# Sequence changes in a nanobody designed against a BsuPI domain-containing protein

The target is intracellular proteinase inhibitor BsuPI domain-containing protein.

Target sequence (possibly a single domain): MALEGTLDATVSTDGIDDSVTFEFTVTNTDSSAAELQFPDAAKAEFVVEDEGREVWRFSDGRMFAQVVSSERLAPDESATYEAEWSDPQPGEFTVAAELRAREMTCEARMSVTVPE

Starting nanobody, numbered sequentially along the chain: QVQLVESGGGLVQAGGSLRLSCAASGSIFRFSAMGWYRQAPGKQRELVAAIRGRGITNYADSVKGRFTISRGNAKNTVYLQMNSLSVEDTAVYYCAAAALAYLGGGFDERDFYYWGQGTQVTVSS

Modelled complex:
């Protein structure tokens, strides 16, 4: 069973509500369907680090429905999860995204630069 | 903590229009998805319209072409423009929001944690 993760970031610096939007895409690269089982609606997690130190976590301060669900990915099918980091501090960071499915793992990491 | 507040409901004659508004109070972050659900007497609550991400929308078949969902300029504000209303549109309309949106699939009501109190829309013939 093989899941491939990619992570993309879009930095918005309009000067009023600066943010970084992350898109975490999980692709089933196996020849058979994957059944993703989730214990709640926090289906993906996003963490931003500064030199290994966690400075932001997507799930902090947000509430998620406590409903068990299942999502099916056919071969080569993808699911994309979107999160927003509001009012980010300037700097260079590593962001990691993680699928929060039972018994299946998928992660992606990237560097993101937030301008002054 | 976070509260979704609906407005704009009321009584309208068939063929008329109504615009519902929803705004979040107490929210410090942007919801990835917001939408409208409705529940008529004796019926299960059903999706009317939802918007997520960079403006990806989904509509119930029964409202396509008549209803339009949009985000407002203020953070976490959503509108539902309802045109050509009929008696079958009579229901309590609920605003709903989710912190995390699944961009590759449909809109699942169970993923929405945040719900408003609802606003009554009544369409008379």
């Amino acid at each position: 069973m093989a899941l491939e993760g990619t992570l993309d970031a879009t930095v918005s610096t309009d000067g009023i509500d600066d943010s970084v939007t992350f898109e975490f895409t999980v692709t089933n690269t196996d020849s058979s369907a994957a059944e993703l089982q989730f214990p709640d609606a926090a289906k993906a997690e996003f963490v931003v680090e500064d030199e290994g130190r966690e400075v932001w976590r997507f799930s902090d301060g947000r509430m998620f429905a406590q409903v068990v669900s299942s999502e099916r990915l056919a071969p080569d099918e993808s699911a994309t999860y979107e999160a927003e980091w509001s009012d980010p501090q300037p700097g260079e960071f590593t962001v990691a995204a993680e699928l929060r499915a039972r018994e299946m793992t998928c992660e992606a990491r990237m560097s993101v630069t937030v301008p002054e | 903590q976070v509260q979704l507040v609906e407005s704009g409901g009321g009584l309208v004659q068939a063929g008329g229009s109504l615009r519902l508004s929803c705004a979040a109070s107490g929210s410090i972050f942007r919801f990835s998805a917001m939408g409208w659900y409705r529940q008529a007497p004796g019926k299960q609550r059903e999706l009317v319209a939802a918007i997520r991400g960079r403006g990806i929308t989904n509509y119930a078949d029964s409202v396509k072409g008549r209803f339009t969902i949009s985000r407002g300029n203020a953070k976490n504000t959503v509108y539902l423009q309802m045109n050509s209303l009929s008696v079958e549109d009579t229901a309590v309309y609920y605003c709903a929001a989710a912190a995390l949106a699944y961009l590759g699939g449909g809109f699942d009501e169970r993923d929405f944690y945040y719900w408003g109190q609802g606003t009554q829309v009544t369409v008379s013939s």

All structures and outcomes described here are computed predictions, not experimental measurements.

(1) Binder Arg54 to Gln and Leu100 to Thr replace an arginine salt-bridged to target Glu23 and a leucine resting against target Lys43, Ala44, Phe58 and Tyr81. The modelled interaction gets far weaker, so the starting nanobody remains the parent sequence. No reliable pose emerges. Lost charge pairing, lost hydrophobic surface or both may be responsible.

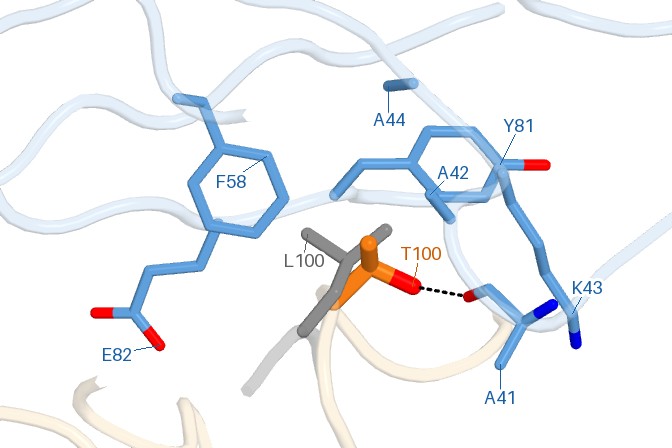
Binder Leu100 to Thr is shown (old side chain gray, new orange) with target residues in blue, including Phe58 and Tyr81. These views use one predicted model apiece and draw its polar contacts as dashes; only those that persist from model to model count as bonds in the text.

(2) Binder Ile56 to Arg alters a CDR2 residue with no consistent target contact. The variant is far less likely to bind, by the model, and is dropped. Its placement is uncertain, and the contacts do not explain the loss.

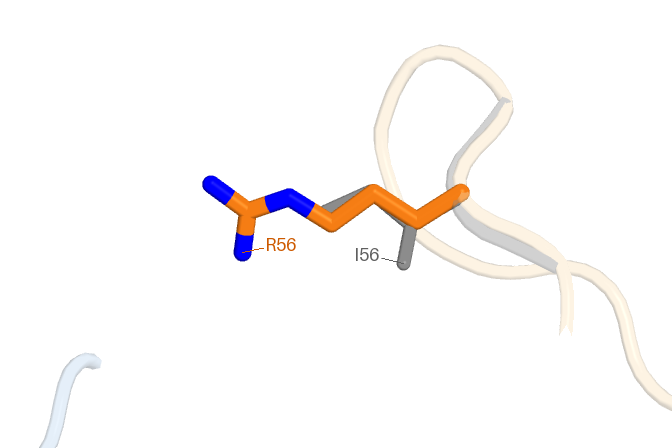
Binder Ile56 to Arg is overlaid on the parent pose, with no target residue near enough to draw.

(3) This trial pairs binder Gly53 to Asp, grazing target Glu82, with Tyr102 to Ala, against target Glu71, Ala79 and Tyr81. The modelled interaction is much weaker than the parent's. No dependable pose results; aspartate may repel target Glu82, while alanine gives up the ring's packing.

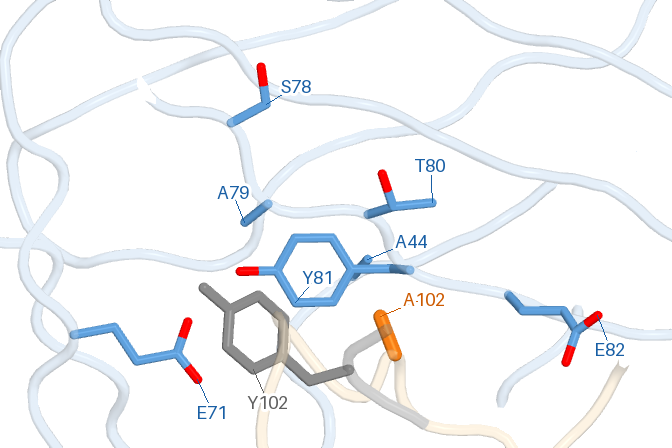
Binder Tyr102 to Ala is overlaid on the parent pose near target Glu71, Ala79 and Tyr81.

(4) Binder Arg54 to Tyr replaces the partner of target Glu23, and Tyr113 to His alters a ring lying on the target loop of Met63, Phe64 and Ala65. By the model, binding becomes far less likely. The complex is poorly defined, and either the missing charge or the smaller ring could be the cause.

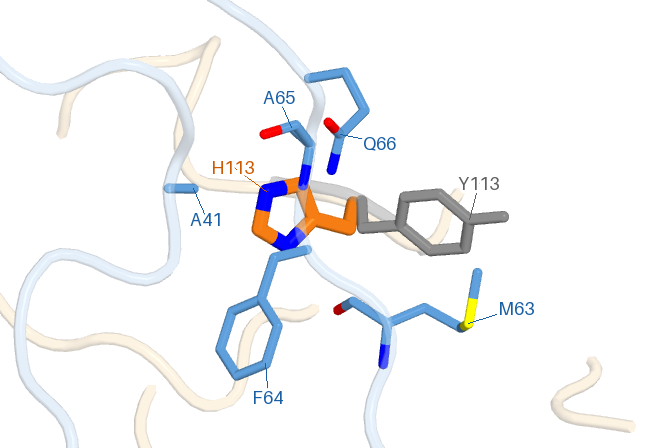
Binder Tyr113 to His is overlaid on the parent pose beside target Met63, Phe64 and Ala65.

(5) Binder Ser32 to Lys and Leu103 to Asn come together. The serine hydrogen-bonds to the backbone of target Glu82; the leucine touches target Thr80 and Glu82 and pairs backbones with the former. The modelled interaction weakens greatly. No pose is trustworthy, though lysine might crowd the strand and asparagine might pack poorly.

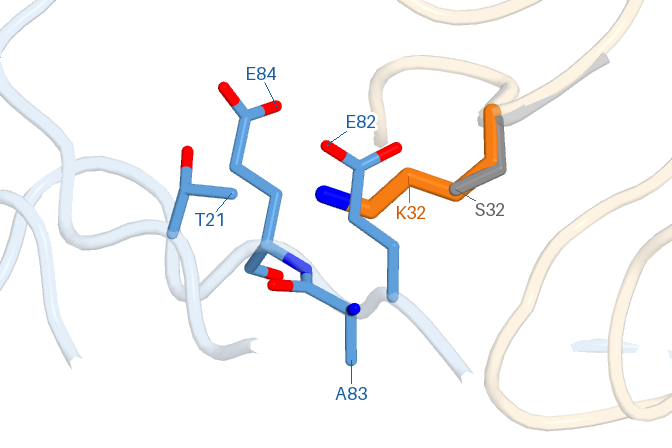
Binder Ser32 to Lys is overlaid on the parent pose near target Glu82 and Glu84.

(6) Binder Ser32 to Gly, Gly53 to Leu and Ile56 to Arg are combined. Ser32 bonds to the backbone of target Glu82, which Gly53 only brushes, while Ile56 has no regular partner. The modelled interaction gets stronger, and this variant becomes the parent sequence. Binder Leu53 lies against target Thr21, Glu82, Ala83 and Glu84, and binder Arg54 gains a salt bridge to target Asp8 and a hydrogen bond to target Thr10. Glycine may make room for the leucine, although no change is isolated. Binder Arg56 finds no steady contact, and the contrast with trial 2 suggests that its effect depends on its neighbours.

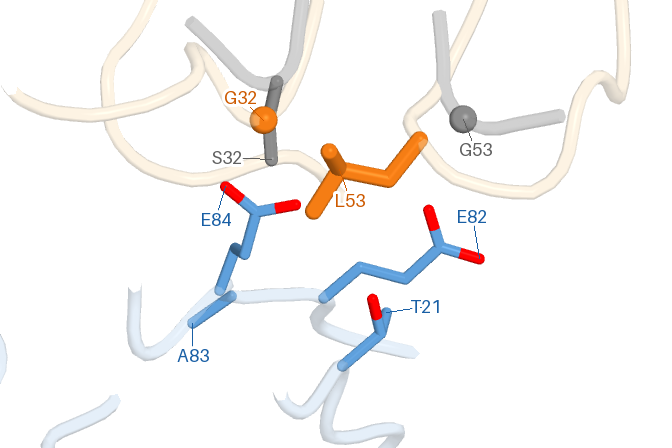
Binder Gly53 to Leu and Ser32 to Gly appear with target Thr21, Glu82, Ala83 and Glu84.

(7) Binder Leu100 to Val alters the contact with target Phe58 and Tyr81, and Leu103 to Tyr that with target Thr80. Compared with the new parent, the variant is much less likely to bind, by the model. It cannot be placed reliably. Valine may be too short, or tyrosine too bulky.

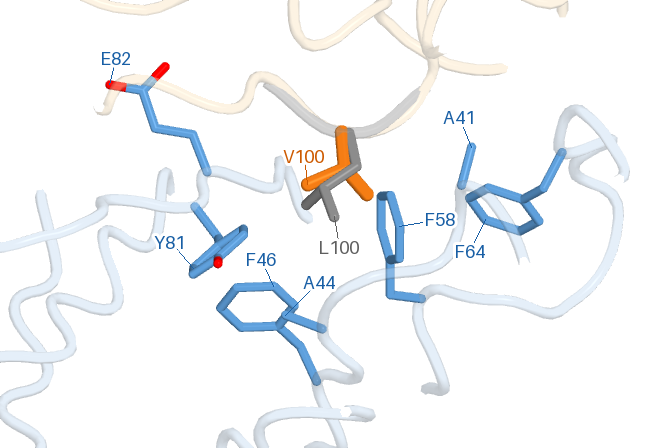
Binder Leu100 to Val is drawn among target Ala44, Phe58 and Tyr81.

(8) Binder Phe29 to Trp, Leu103 to Ser and Tyr113 to Met affect contacts with target Arg62, Thr80 and the Met63 to Ala65 loop, respectively. The result is a far weaker modelled interaction. With no clear pose, reduced packing by serine or methionine and crowding by tryptophan all remain possible.

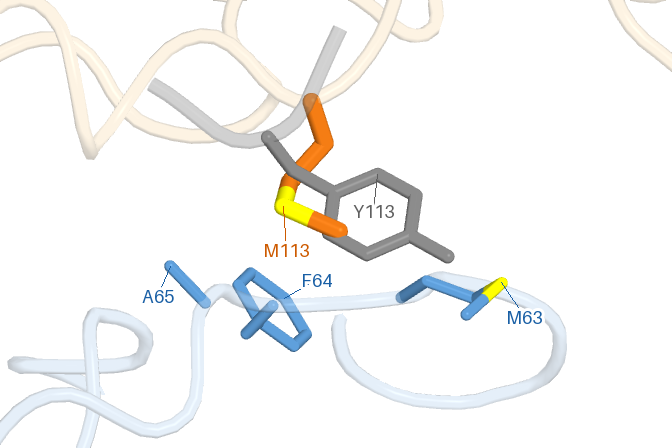
Binder Tyr113 to Met appears beside target Met63, Phe64 and Ala65.

(9) Binder Asp111 to Glu lengthens the salt-bridge partner of target Lys43, and Phe112 to Tyr adds a hydroxyl to a ring skimming target Ala65. Binding is more likely, by the model, and both changes enter the parent sequence. Each residue keeps the same contact. Glutamate may reach the lysine more comfortably, but the two contributions cannot be separated.

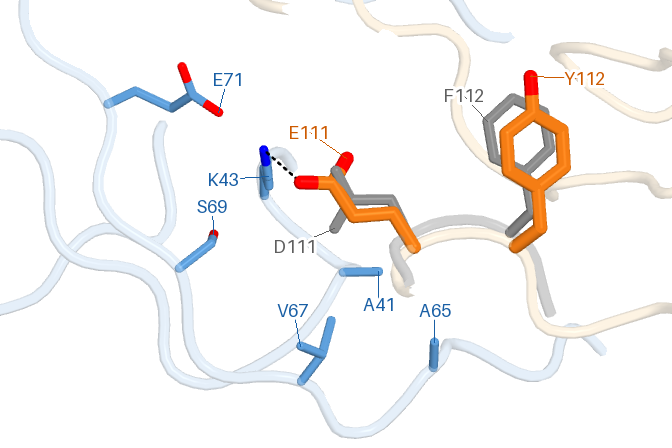
Binder Asp111 to Glu and Phe112 to Tyr are shown with target Lys43 and Ala65.

(10) Binder Leu100 to Phe enlarges the residue against target Phe58 and Tyr81, while Ala101 to Ser alters one that pairs backbones with target Glu82. The modelled interaction gets weaker. Those contacts persist, with phenylalanine also reaching target Phe64 and serine adding a hydrogen bond to target Glu82. Crowding, or the cost of burying a hydroxyl, may outweigh these additions.

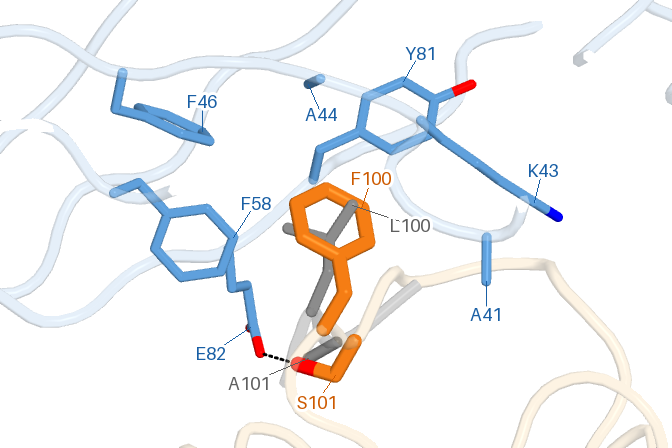
Binder Leu100 to Phe and Ala101 to Ser appear with target Phe58, Tyr81 and Glu82.

(11) Binder Glu111 to Ala removes the carboxylate paired with target Lys43. By the model, this variant is less likely to bind. Alanine only grazes target Ala41, Ala65 and Val67. Since CDR2 gains some packing, the lost salt bridge is the probable cause.

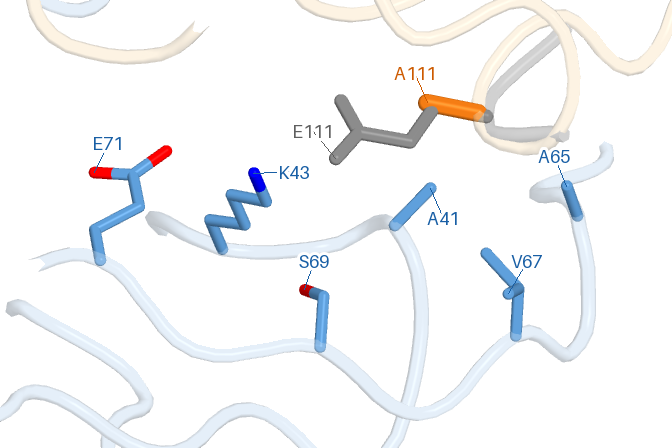
Binder Glu111 to Ala is drawn with target Ala41, Lys43, Ala65 and Val67.

(12) Binder Leu100 to Glu, Gly105 to Ser and Tyr113 to Leu alter packing on target Phe58 and Tyr81, a faint contact with target Glu71, and packing on the target Met63 loop, respectively. The modelled interaction becomes much weaker. Glutamate keeps only target Phe58, serine hydrogen-bonds to target Glu71, and leucine stays on the loop, although binder Tyr114 loses target Met63. A charge in a largely hydrophobic site is one plausible cause.

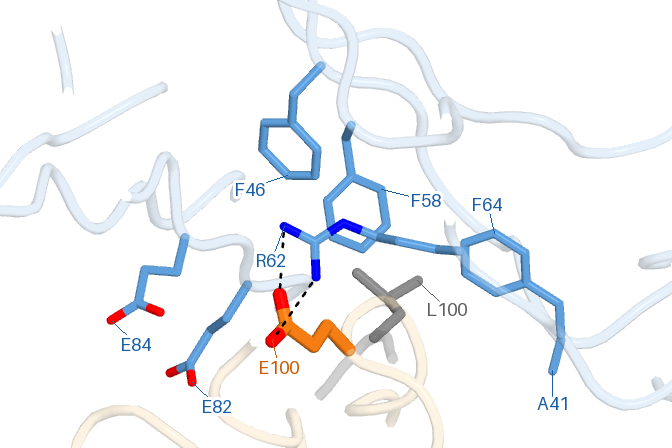
Binder Leu100 to Glu is shown near target Phe46, Phe58 and Phe64.

(13) The binder changes are Tyr102 to Phe, against target Lys43, Glu71 and Tyr81; Gly104 to Ser, brushing target Ser78; and Arg110 to Gly, against target Val67. The model makes binding less likely. Phenylalanine retains only target Tyr81, serine hydrogen-bonds to target Glu71, and glycine hardly reaches target Val67. The new bond apparently fails to offset the lost packing.

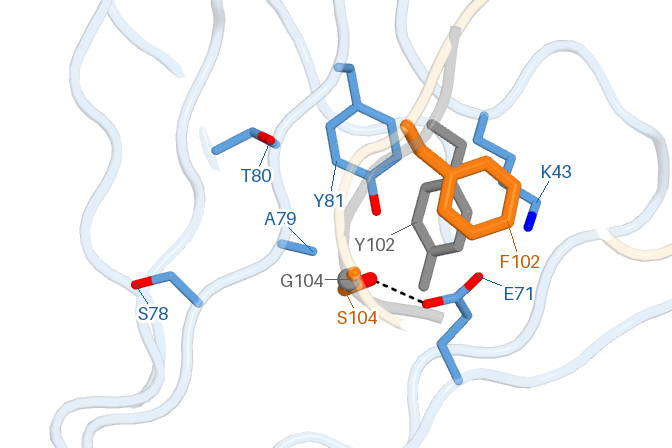
Binder Tyr102 to Phe and Gly104 to Ser appear with target Glu71, Ser78 and Tyr81.

(14) Binder Arg52 to Thr shortens a residue in marginal contact with target Glu82. The modelled interaction strengthens, and the change joins the parent sequence. Threonine rests against that glutamate and hydrogen-bonds to it, while binder Arg30 and Leu53 gain backbone hydrogen bonds to target Glu84 and Glu82, respectively. A compact polar side chain probably lets both loops settle onto the strand.

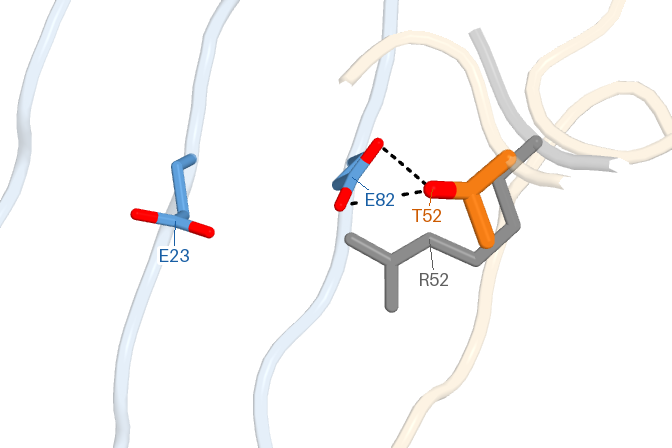
Binder Arg52 to Thr is shown with target Glu23 and Glu82.

(15) Binder Ile28 to His, Thr52 to Lys and Arg56 to Lys are combined. In the parent, the isoleucine grazes target Ser86, the threonine bonds to target Glu82, and the arginine now forms salt bridges with target Glu23 and Glu82. A weaker modelled interaction follows. Histidine stays peripheral, and neither lysine keeps those bonds, suggesting that geometry matters beyond positive charge.

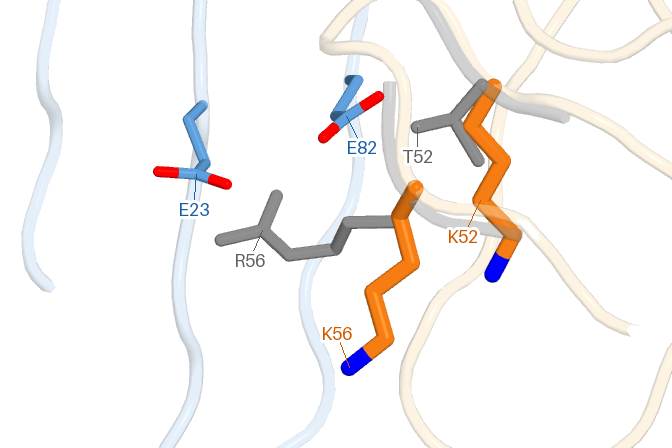
Binder Arg56 to Lys and Thr52 to Lys are drawn with target Glu23 and Glu82.

(16) Binder Tyr113 to Asn replaces the ring on target Met63, Phe64 and Ala65. This single change leaves the nanobody far less likely to bind, by the model. Asparagine touches the same residues, so lost partners do not explain the result; the broad aromatic surface may be what counts.

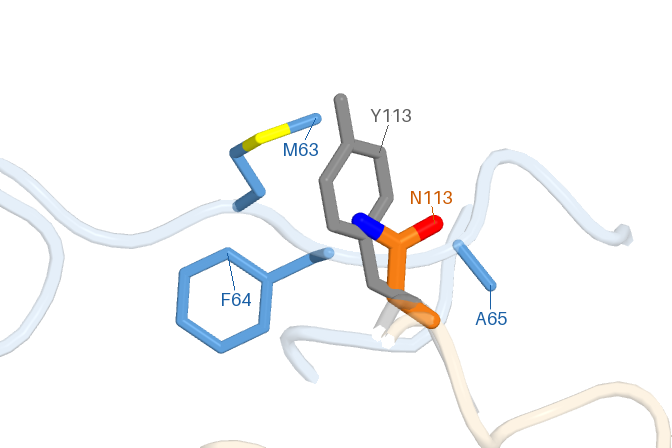
Binder Tyr113 to Asn appears against target Met63, Phe64 and Ala65.

(17) Binder Ala99 to Val enlarges a residue touching target Arg62 and Phe64. The modelled interaction gets weaker. Valine also reaches target Phe58, but binder Tyr114 loses its hydrogen bond to the backbone of target Met63, perhaps because the branched side chain nudges the loops apart.

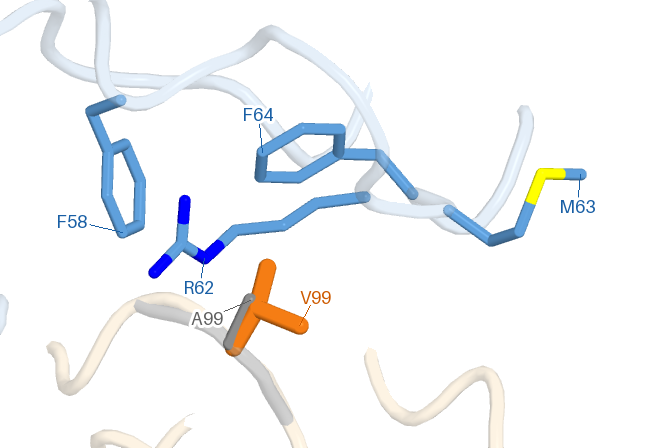
Binder Ala99 to Val is shown with target Phe58, Arg62, Met63 and Phe64.

(18) Binder Ile28 to Lys, Ala101 to Ser and Tyr113 to Asp alter residues that respectively graze target Ser86, pair with target Glu82 and cover the target Met63 loop. By the model, binding is much less likely. Lysine stays peripheral, serine adds a bond to target Glu82, and aspartate bonds to the backbone of target Ala65, but binder Arg30, Thr52 and Leu53 lose hydrogen bonds. Trial 16 suggests that losing the tyrosine could suffice.

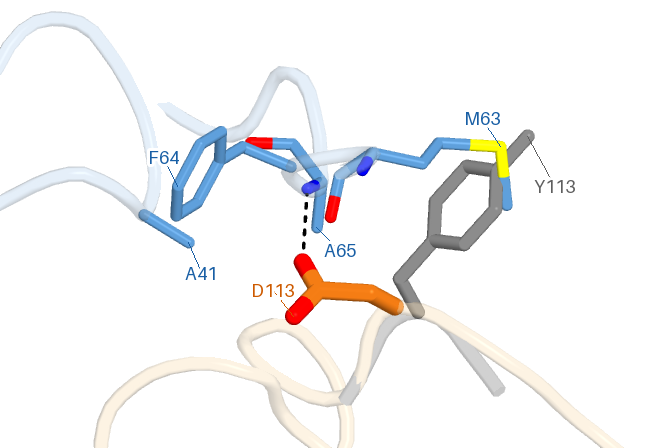
Binder Tyr113 to Asp is drawn beside target Met63, Phe64 and Ala65.

The best design is that of trial 14, which is far more likely to bind than the starting nanobody, by the model, and has a confidently predicted interface. It carries Ser32 to Gly, Arg52 to Thr, Gly53 to Leu, Ile56 to Arg, Asp111 to Glu and Phe112 to Tyr.

Final sequence: QVQLVESGGGLVQAGGSLRLSCAASGSIFRFGAMGWYRQAPGKQRELVAAITLRGRTNYADSVKGRFTISRGNAKNTVYLQMNSLSVEDTAVYYCAAAALAYLGGGFDEREYYYWGQGTQVTVSS

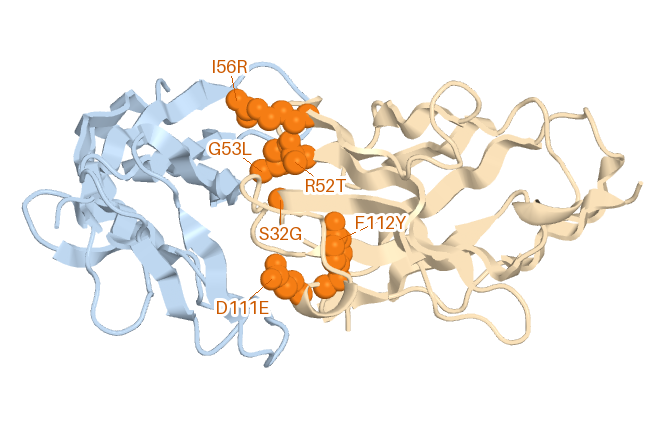
The final complex shows the target in pale blue and the binder in pale orange, with side chains that differ from the start as orange spheres.

The predictions favor a binder whose CDR3 backbone, at Ala101 and Leu103, pairs with the target strand at Glu82 and Thr80. Around this pairing, single changes support a small residue at binder position 99, an acid at 111 for target Lys43, and tyrosine at 113 over the target Met63 loop. Binder Leu100, against target Phe58 and Tyr81, also appears preferred, as do binder Tyr102 and Leu103, although none is changed alone.

On the target's acidic strands, the predictions favor a short hydrogen-bonding residue at binder position 52, leucine at 53 together with glycine at 32, and arginines at 30, 54 and 56 that between them reach target Asp8, Glu23, Glu82 and Glu84. They disfavor introducing binder Arg56 without its accompanying changes, adding bulk at 99, shrinking 113 and, less certainly, placing a polar or charged residue at 100. Extra contacts alone do not ensure a stronger modelled interaction.